Target, the cell wall hydrolase SleB: MIRNTWLAICLATILLMGPCPLWGQSQQAESAEVKAKVLEQSAASEGNATRPSPSDAITKPEAQAVDPSGENPLDDALTCLARTIYWEARGEEAAGIEAIANVVMNRLGHEGFPETICEVVKQGLEQGACQFSWWCDGLPDDAQEEEAYSAAKEIARKALNKQVQDRTGGALYFHRKDLTPQWAAEYVKTVVIGEHVFYKPEGGAAK

Starting minibinder: MSLEELIEEYIYVNEILIMLDDMGHALMKMSMDPGQKEKAQELEKIVSKLYEKYYKRAKELKKEIEEELAKMA

The predicted pose of the binder on its target:
């Protein structure tokens, strides 16, 4: 990452007292995607306890510039996380939305789980494969509601920046409150949030 | 359907949902093995589709049961 290039572009724009095309959404989206990859790798190797420095954190404009149509393939960490959050919000489970983002972040770096957000969410979280199911409200897998998707990108930004409090107690698994699967007996129940019950492995360390 | 029949089907559908959730969990763990990943992901899609079908049916039955109980009040 070449930090001096970004500083030079910003300073040149300020000195010229006008809008700079180099601040365009494609440059901000690229910056967000690069930062998201670094933050993802940090979560996988060091866990979620340490917030990034301000220069390494994803800004609001940067996050909003990613996947502006809601139709990009699931190829970068921010898009994958935001699409997952978007579909959870359409399920009207607002109390559990941050908790689901926390489970994704907790799985990074835990032995046996993928080290990328895109692979974690493709394993099927709370709804299995609902984000790609023809059954989920009959909607395409893209995020067509601009305001709802903008909110999902903001939650994804905060989760990657380590700014979402983990109320799940380091949970790696969850199920719906009204159904108790047999696998639940293998794990430690941590909390009930909304319509979900959260669990972590015995021995307990996510990171 | 009678109230008794609705309740019996509701119990049956919920037993299937528990079984599908357990299958989904096992398939997620299988997908962590590179040699089984592709097969596990394929089966997970089938399990997820069945889960959504039975979950929708369970919600319908719960609503019908509640309506029948309300008629008895």
């Amino acid at each position: 990452m070449i930090r001096n290039t970004w500083l030079a572009i910003c300073l040149a724009t300020i000195l010229l007292m006008g809008p700079c095309p180099l601040w365009g959404q494609s440059q901000q989206a690229e910056s967000a995607e690069v930062k998201a990859k670094v933050l993802e790798q940090s979560a996988a190797s060091e866990g979620n306890a340490t917030r990034p420095s301000p220069s390494d954190a994803i800004t609001k404009p940067e996050a909003q510039a990613v996947d502006p149509s809601g139709e990009n393939p699931l190829d970068d960490a921010l898009t994958c996380l935001a699409r997952t959050i978007y579909w959870e919000a359409r399920g009207e489970e607002a109390a559990g939305i941050e908790a689901i983002a926390n489970v994704v972040m907790n799985r990074l770096g835990h032995e046996g789980f993928p080290e990328t957000i895109c692979e974690v969410v493709k394993q099927g979280l709370e709804q299995g494969a609902c984000q790609f199911s023809w059954w989920c409200d009959g909607l395409p897998d893209d995020a067509q509601e601009e305001e709802a998707y903008s909110a999902a990108k903001e939650i994804a930004r905060k989760a990657l920046n380590k700014q979402v409090q983990d109320r799940t107690g380091g949970a790696l698994y969850f199920h719906r409150k009204d159904l108790t699967p047999q696998w639940a007996a293998e794990y430690v129940k941590t909390v009930v949030i909304g319509e979900h019950v959260f669990y972590k492995p015995e021995g307990g360390a996510a990171k | 359907m009678s109230l008794e029949e609705l309740i019996e089907e509701y119990i049956y559908v919920n037993e299937i949902l528990i079984m599908l959730d357990d299958m989904g969990h096992a398939l997620m763990k299988m997908s962590m093995d590179p040699g089984q990943k592709e097969k596990a992901q394929e089966l997970e899609k089938i399990v997820s589709k069945l889960y959504e079908k039975y979950y929708k049916r369970a919600k319908e039955l719960k609503k019908e049961i509640e309506e029948e109980l309300a008629k008895m009040a």

Every structure here is modeled rather than measured, so read each effect on binding as a prediction.

## Lys49→His

With Lys49→His, predicted binding is essentially unaffected. Neither side chain makes steady contact with the target from this spot on the binder's helix 2, which probably explains the indifference. The starting design remains the reference, the best design so far.

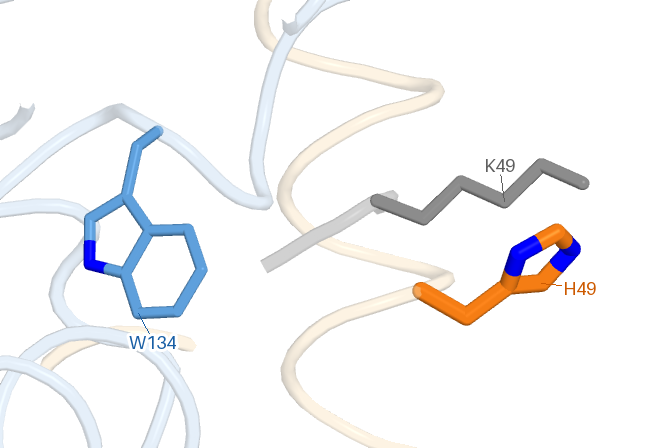
Lys49→His with target Trp134, showing the old side chain in gray, the new one in orange and the target in blue. These views use one predicted model apiece and draw its polar contacts as dashes; the text goes by what most predictions agree on, which may be fewer bonds.

## His25→Gln + Glu52→Lys

It seems that His25→Gln + Glu52→Lys is unfavorable to predicted binding. In the reference, binder His25 on helix 1 lies against target Tyr173, Trp183 and Tyr187, hydrogen-bonding to the last, while binder Glu52 rests on target Trp135. The mutant cannot be placed reliably on the target. Losing a ring among aromatic neighbors may matter, but so may the charge reversal. Neither mutation is kept.

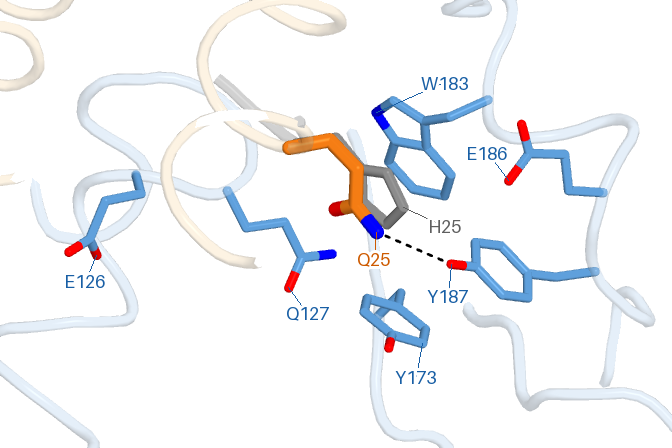
His25→Gln with target Tyr173, Trp183 and Tyr187.

## Glu52→Ser

The predicted verdict on Glu52→Ser is improved binding. This helix 2 position trades its contact with target Trp135 for one with neighboring Cys136. A short, neutral side chain may suit that stretch of the target better than a long, charged one, which is costly to remove from water. Ser52 enters the reference.

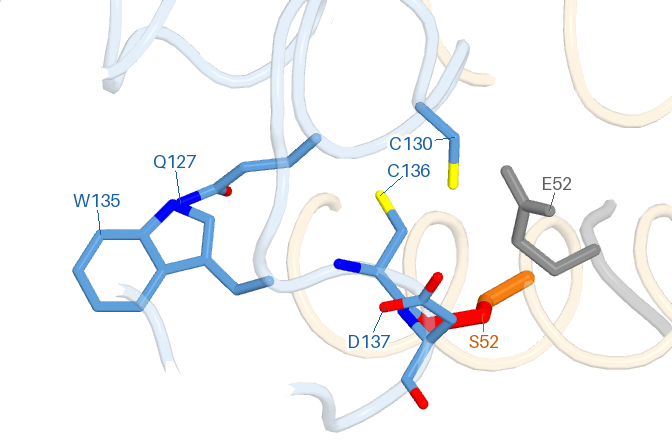
Glu52→Ser with target Trp135 and Cys136.

## Met32→Phe

Met32→Phe yields a binder expected to grip the target more firmly than the reference. Both side chains reach from helix 1 to target Gly112 and Phe113. With the partners unchanged, the gain plausibly comes from shape: a flat ring can lie over glycine's exposed backbone while meeting another aromatic ring. Phe32 is carried forward.

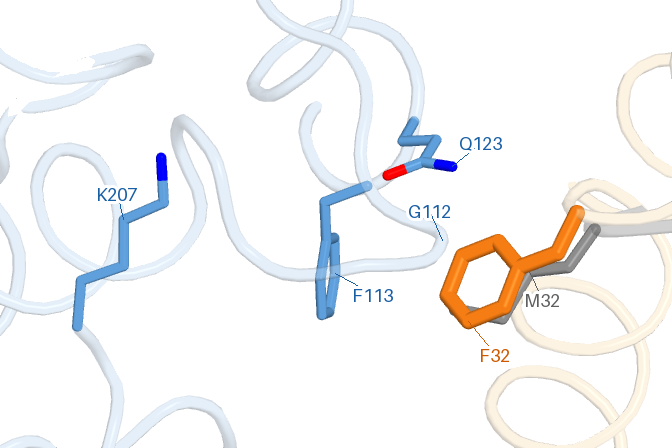
Met32→Phe with target Gly112 and Phe113.

## Asp21→Met + Phe32→Val + Tyr55→Ile

Due to Asp21→Met + Phe32→Val + Tyr55→Ile, the modeled interaction is undermined. Binder Met21 keeps target Pro181 and adds Leu179, but forfeits the aspartate's hydrogen bond to target Trp183. Binder Val32 reaches target Gly112 but no longer Phe113, and binder Ile55 loses the tyrosine's hold on target Arg176. Any of these losses could contribute, and the reference stands.

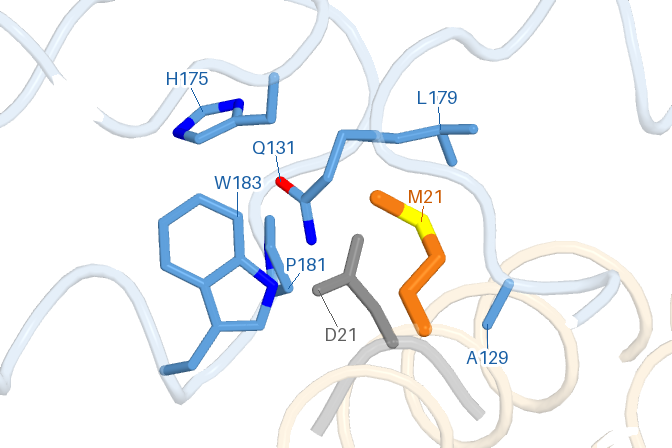
Asp21→Met with target Leu179, Pro181 and Trp183.

## Asp21→Ser + Met28→Leu + Ser48→Gly

With Asp21→Ser + Met28→Leu + Ser48→Gly, predicted binding improves. Binder Ser21 preserves the contact with target Pro181 and the hydrogen bond to Trp183, now without a charge. Binder Leu28 stays against target Phe113 while exchanging Tyr173 for Gln123, and binder Gly48 gives up only a glancing contact with target Gln127. A neutral hydrogen-bond partner may be easier to bury, but no single mutation can be credited. All three join the reference.

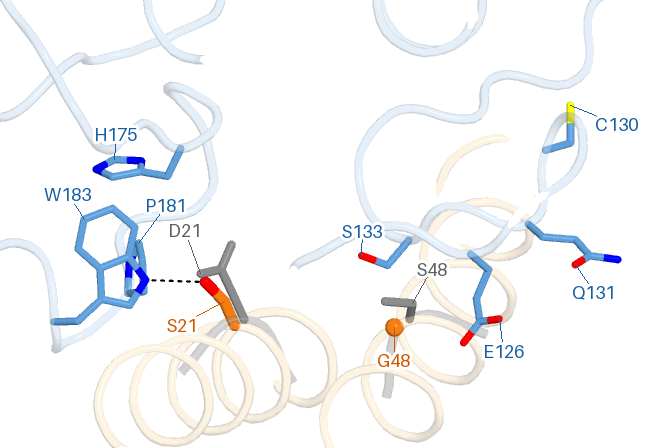
Asp21→Ser + Ser48→Gly with target Glu126, Cys130, Pro181 and Trp183.

## His25→Val + Lys59→Met

Placed in the reference, His25→Val + Lys59→Met seems highly unfavorable to predicted binding. Binder Val25 touches target Gln127 and Trp183 but loses Tyr173 and Tyr187, hydrogen bond included. Binder Met59 grazes target Arg176, where lysine had no steady partner, and the binder shifts position. Losing histidine is the likelier cause, since valine has neither a ring nor a polar side chain. Both mutations are dropped.

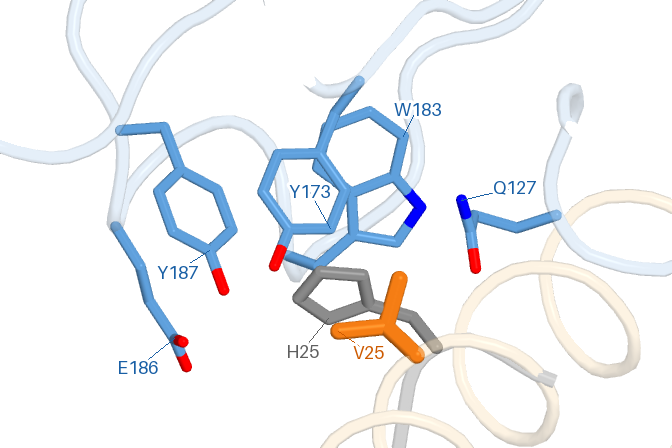
His25→Val with target Gln127, Tyr173, Trp183 and Tyr187.

## Tyr55→Arg

The computed verdict on Tyr55→Arg is that binding holds steady. Like the tyrosine, binder Arg55 lies against target Arg176. It adds a salt bridge to target Asp178 but also brings two positive charges together, so attraction and repulsion may roughly cancel. The reference keeps Tyr55.

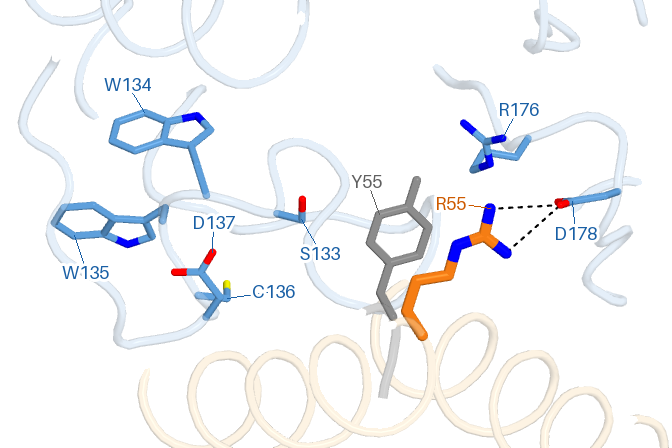
Tyr55→Arg with target Arg176 and Asp178.

## Ser52→Asn

Ser52→Asn yields a binder predicted to grip about as firmly as the reference. Binder Ser52 by now only brushes target Cys130 and Ser133, whereas asparagine sits against Cys130. The closer contact brings no evident gain, suggesting that either small, neutral, polar residue serves. Ser52 stays.

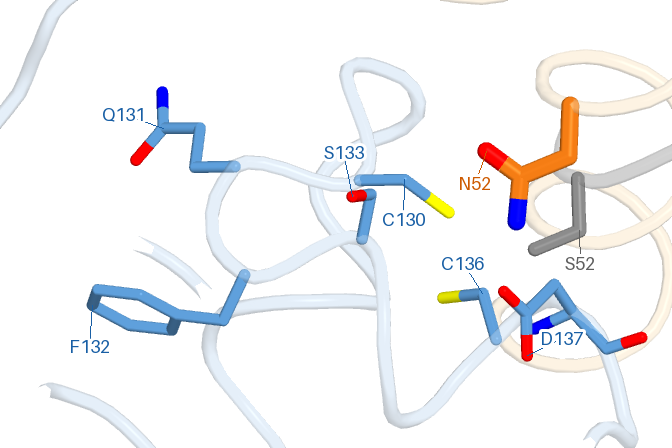
Ser52→Asn with target Cys130 and Ser133.

## Leu17→Met

Leu17→Met leaves the modeled interaction largely undisturbed. From helix 1, both side chains lean on target Leu179. They are similarly sized and hydrophobic, so they probably do the same job. The reference retains Leu17.

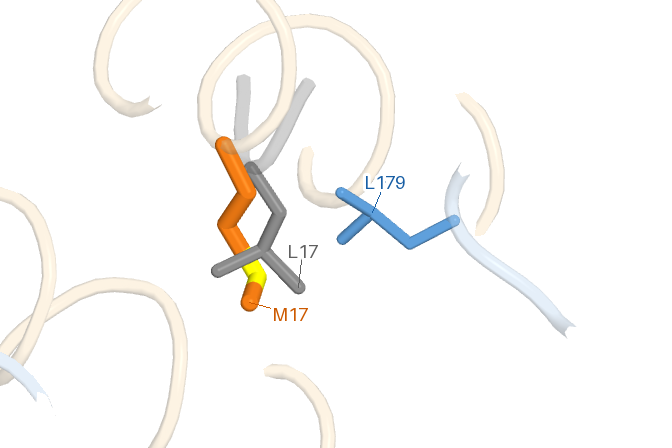
Leu17→Met with target Leu179.

## Glu44→Leu + Ala58→Tyr

With Glu44→Leu + Ala58→Tyr, computed binding improves. On helix 2, Glu44 only skims target Gln123, and leucine adds equally light contacts with target Cys130 and Cys136. Binder Ala58 has no steady partner, but tyrosine reaches target Asp178 and Leu179. Covering more of that loop is a plausible benefit, although the binder also shifts and the two effects cannot be separated. Both mutations are carried forward.

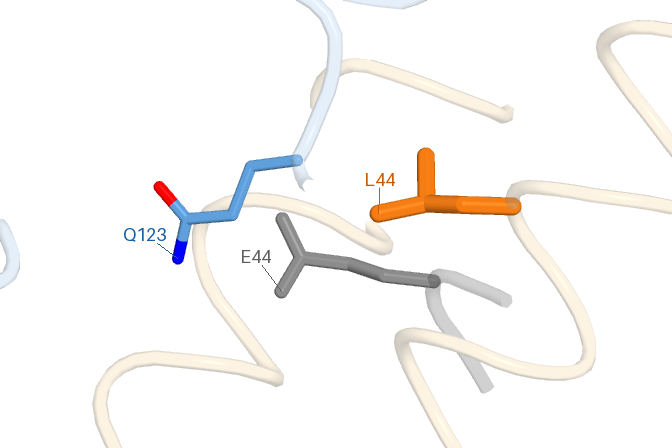
Glu44→Leu with target Gln123.

## Ser21→His + His25→Ala

It seems that Ser21→His + His25→Ala is very unfavorable to predicted binding. In the reference, binder Ser21 touches target Pro181 and hydrogen-bonds to Trp183 and the backbone of Gln127 and Gly128. Binder His25 meets target Gln127, Trp183 and Tyr187, hydrogen-bonding to the tyrosine. The mutant has no trustworthy bound arrangement, so crowding at position 21 and a gap at 25 are only inferences. The reference is unchanged.

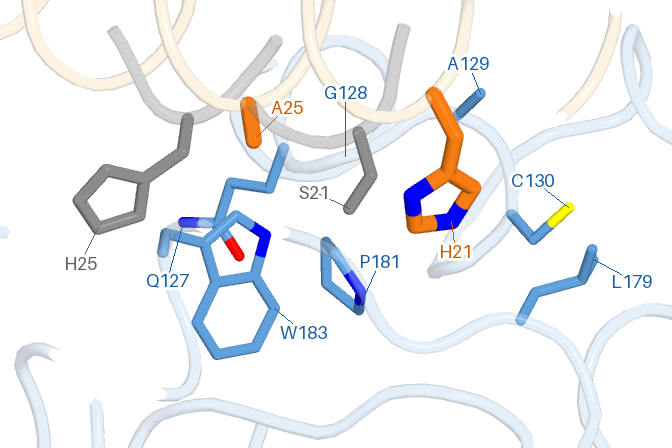
Ser21→His + His25→Ala with target Gln127, Gly128, Pro181 and Trp183.

## Tyr55→Leu + Lys59→Met

The predicted verdict on Tyr55→Leu + Lys59→Met is improved binding. Binder Tyr55 touches target Leu179 and hydrogen-bonds to Arg176; leucine instead settles on target Trp135 as the binder shifts. Binder Met59 gains a faint contact with target Arg176. Leucine against tryptophan is a good hydrophobic match, and removing a positive charge near arginine may also help. Both enter the reference, which strengthens the suspicion that valine caused the loss in His25→Val + Lys59→Met.

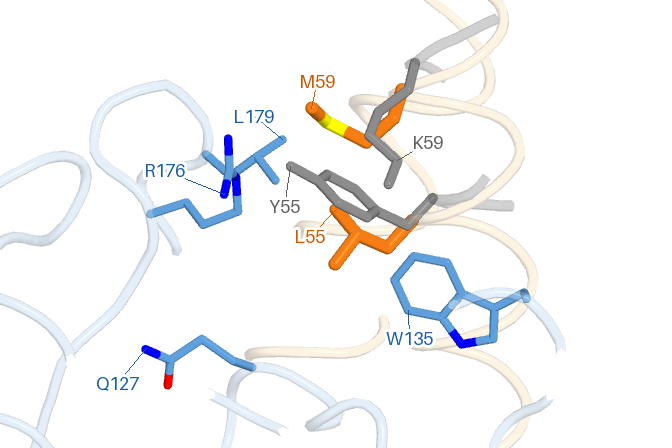
Tyr55→Leu + Lys59→Met with target Trp135, Arg176 and Leu179.

## Asp22→Arg + Phe32→Ile + Leu55→Met

Asp22→Arg + Phe32→Ile + Leu55→Met yields a binder expected to grip far less firmly. In the reference, binder Asp22 nestles against target Pro181 and Gln182 and hydrogen-bonds to the backbone of Gln182 and Trp183. Aspartate can accept such bonds from backbone NH groups, whereas an arginine side chain cannot. The other mutations put contacts with target Gly112, Phe113 and Trp135 at risk. Without a reliable model of the mutant complex, the cause stays uncertain. None is kept.

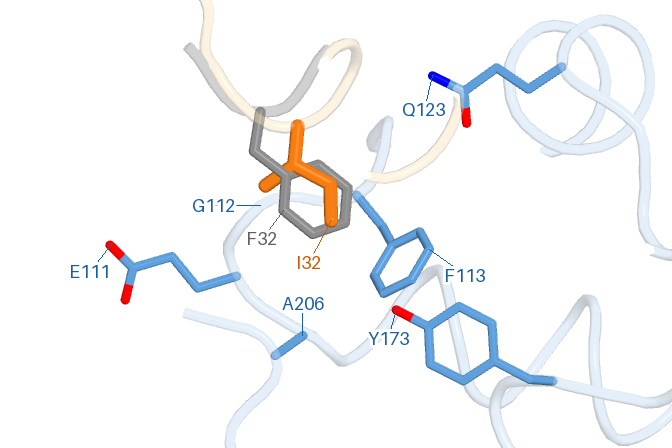
Phe32→Ile with target Gly112 and Phe113.

## Gly48→Ser + Ser52→Glu + Tyr58→Ala

Due to Gly48→Ser + Ser52→Glu + Tyr58→Ala, the computed interaction is severely undermined. Binder Ser48 replaces a light touch on target Gly128 with hydrogen bonds to the backbone of Glu126 and Gln127. Binder position 52 moves from target Trp135 to Cys130 and Cys136. Binder Ala58 loses target Leu179 and the hydrogen bond to Asp178.

As the binder shifts, its Tyr51 and Met59 pick up target Gln131 and Trp134, respectively, while its Lys62 leaves target Arg176 and loses a salt bridge to Asp178. New contacts evidently need not repay lost ones. The result agrees with the earlier preference for Ser52 over glutamate, though the blame cannot be divided. The reference stands.

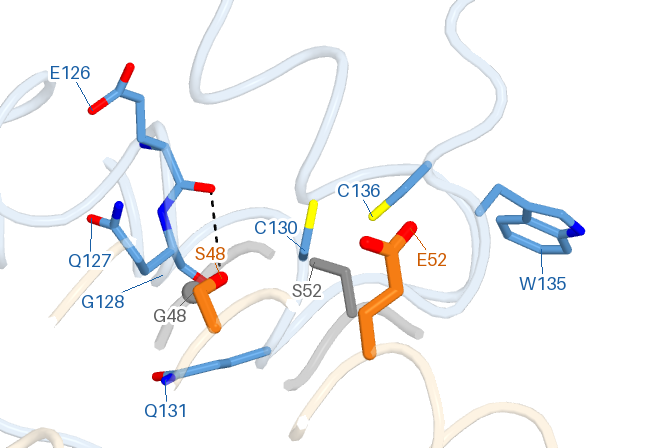
Gly48→Ser + Ser52→Glu with target Glu126, Gln127, Cys130, Trp135 and Cys136.

## Ile18→Arg + Phe32→Glu

With Ile18→Arg + Phe32→Glu, predicted binding suffers greatly. Binder Arg18 keeps the isoleucine's contact with target Leu179 and extends to Thr180 and Pro181. Binder Glu32 keeps target Gly112 but loses Phe113, and the binder moves. Both mutations put charges against largely nonpolar surfaces, so either could be costly. Neither is adopted.

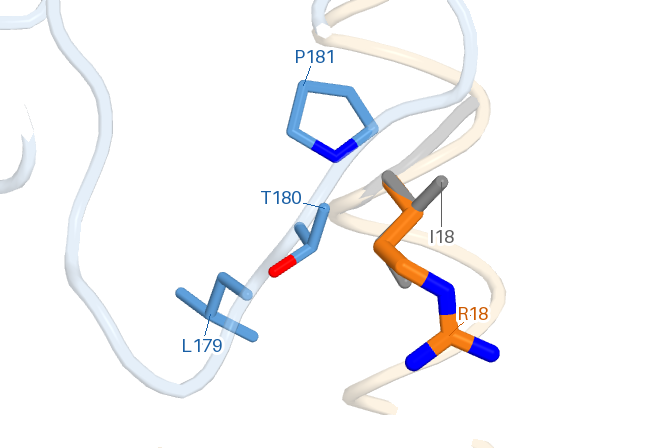
Ile18→Arg with target Leu179, Thr180 and Pro181.

## What SleB wants from a binder

The best design overall, predicted to bind far better than the start, is: MSLEELIEEYIYVNEILIMLSDMGHALLKMSFDPGQKEKAQELLKIVGKLYSKYLKRYMELKKEIEEELAKMA

It carries Asp21→Ser + Met28→Leu + Met32→Phe + Glu44→Leu + Ser48→Gly + Glu52→Ser + Tyr55→Leu + Ala58→Tyr + Lys59→Met, and its interface is modeled with confidence.

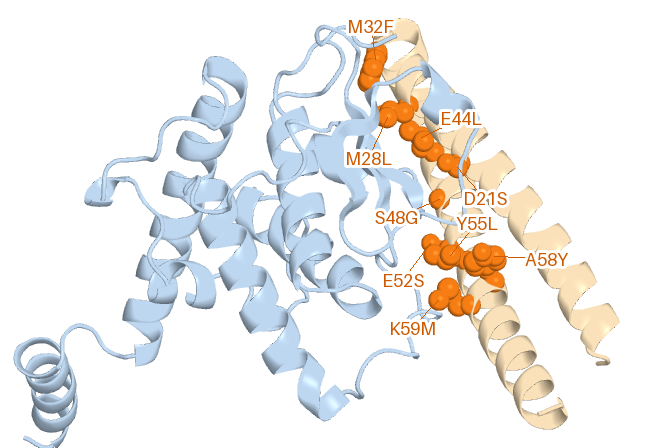
The final complex, with the target in pale blue, the binder in pale orange and the mutated side chains as orange spheres.

On binder helix 1, the predictions favor hydrophobic residues at 17 and 18 against target Leu179, and a small hydrogen-bonding residue at 21 for target Trp183. They favor keeping binder Asp22 for the backbone of target Gln182 and Trp183, and binder His25 among target Tyr173, Trp183 and Tyr187. Binder Leu28 and an aromatic ring at 32 cover target Phe113.

On helix 2, they favor a small, neutral residue at 52 and leucine at 55 beside target Trp135, with tyrosine at 58 reaching target Asp178 and Leu179. Binder Lys37 and Lys62 add salt bridges to target Glu119 and Asp178, though neither lysine is tested. Only Phe32 and Ser52 improve predicted binding as single mutations; the other gains belong to combinations.

The predictions disfavor combinations that replace binder Asp22 or His25, enlarge position 21, or put charge at 18, 32 or 52.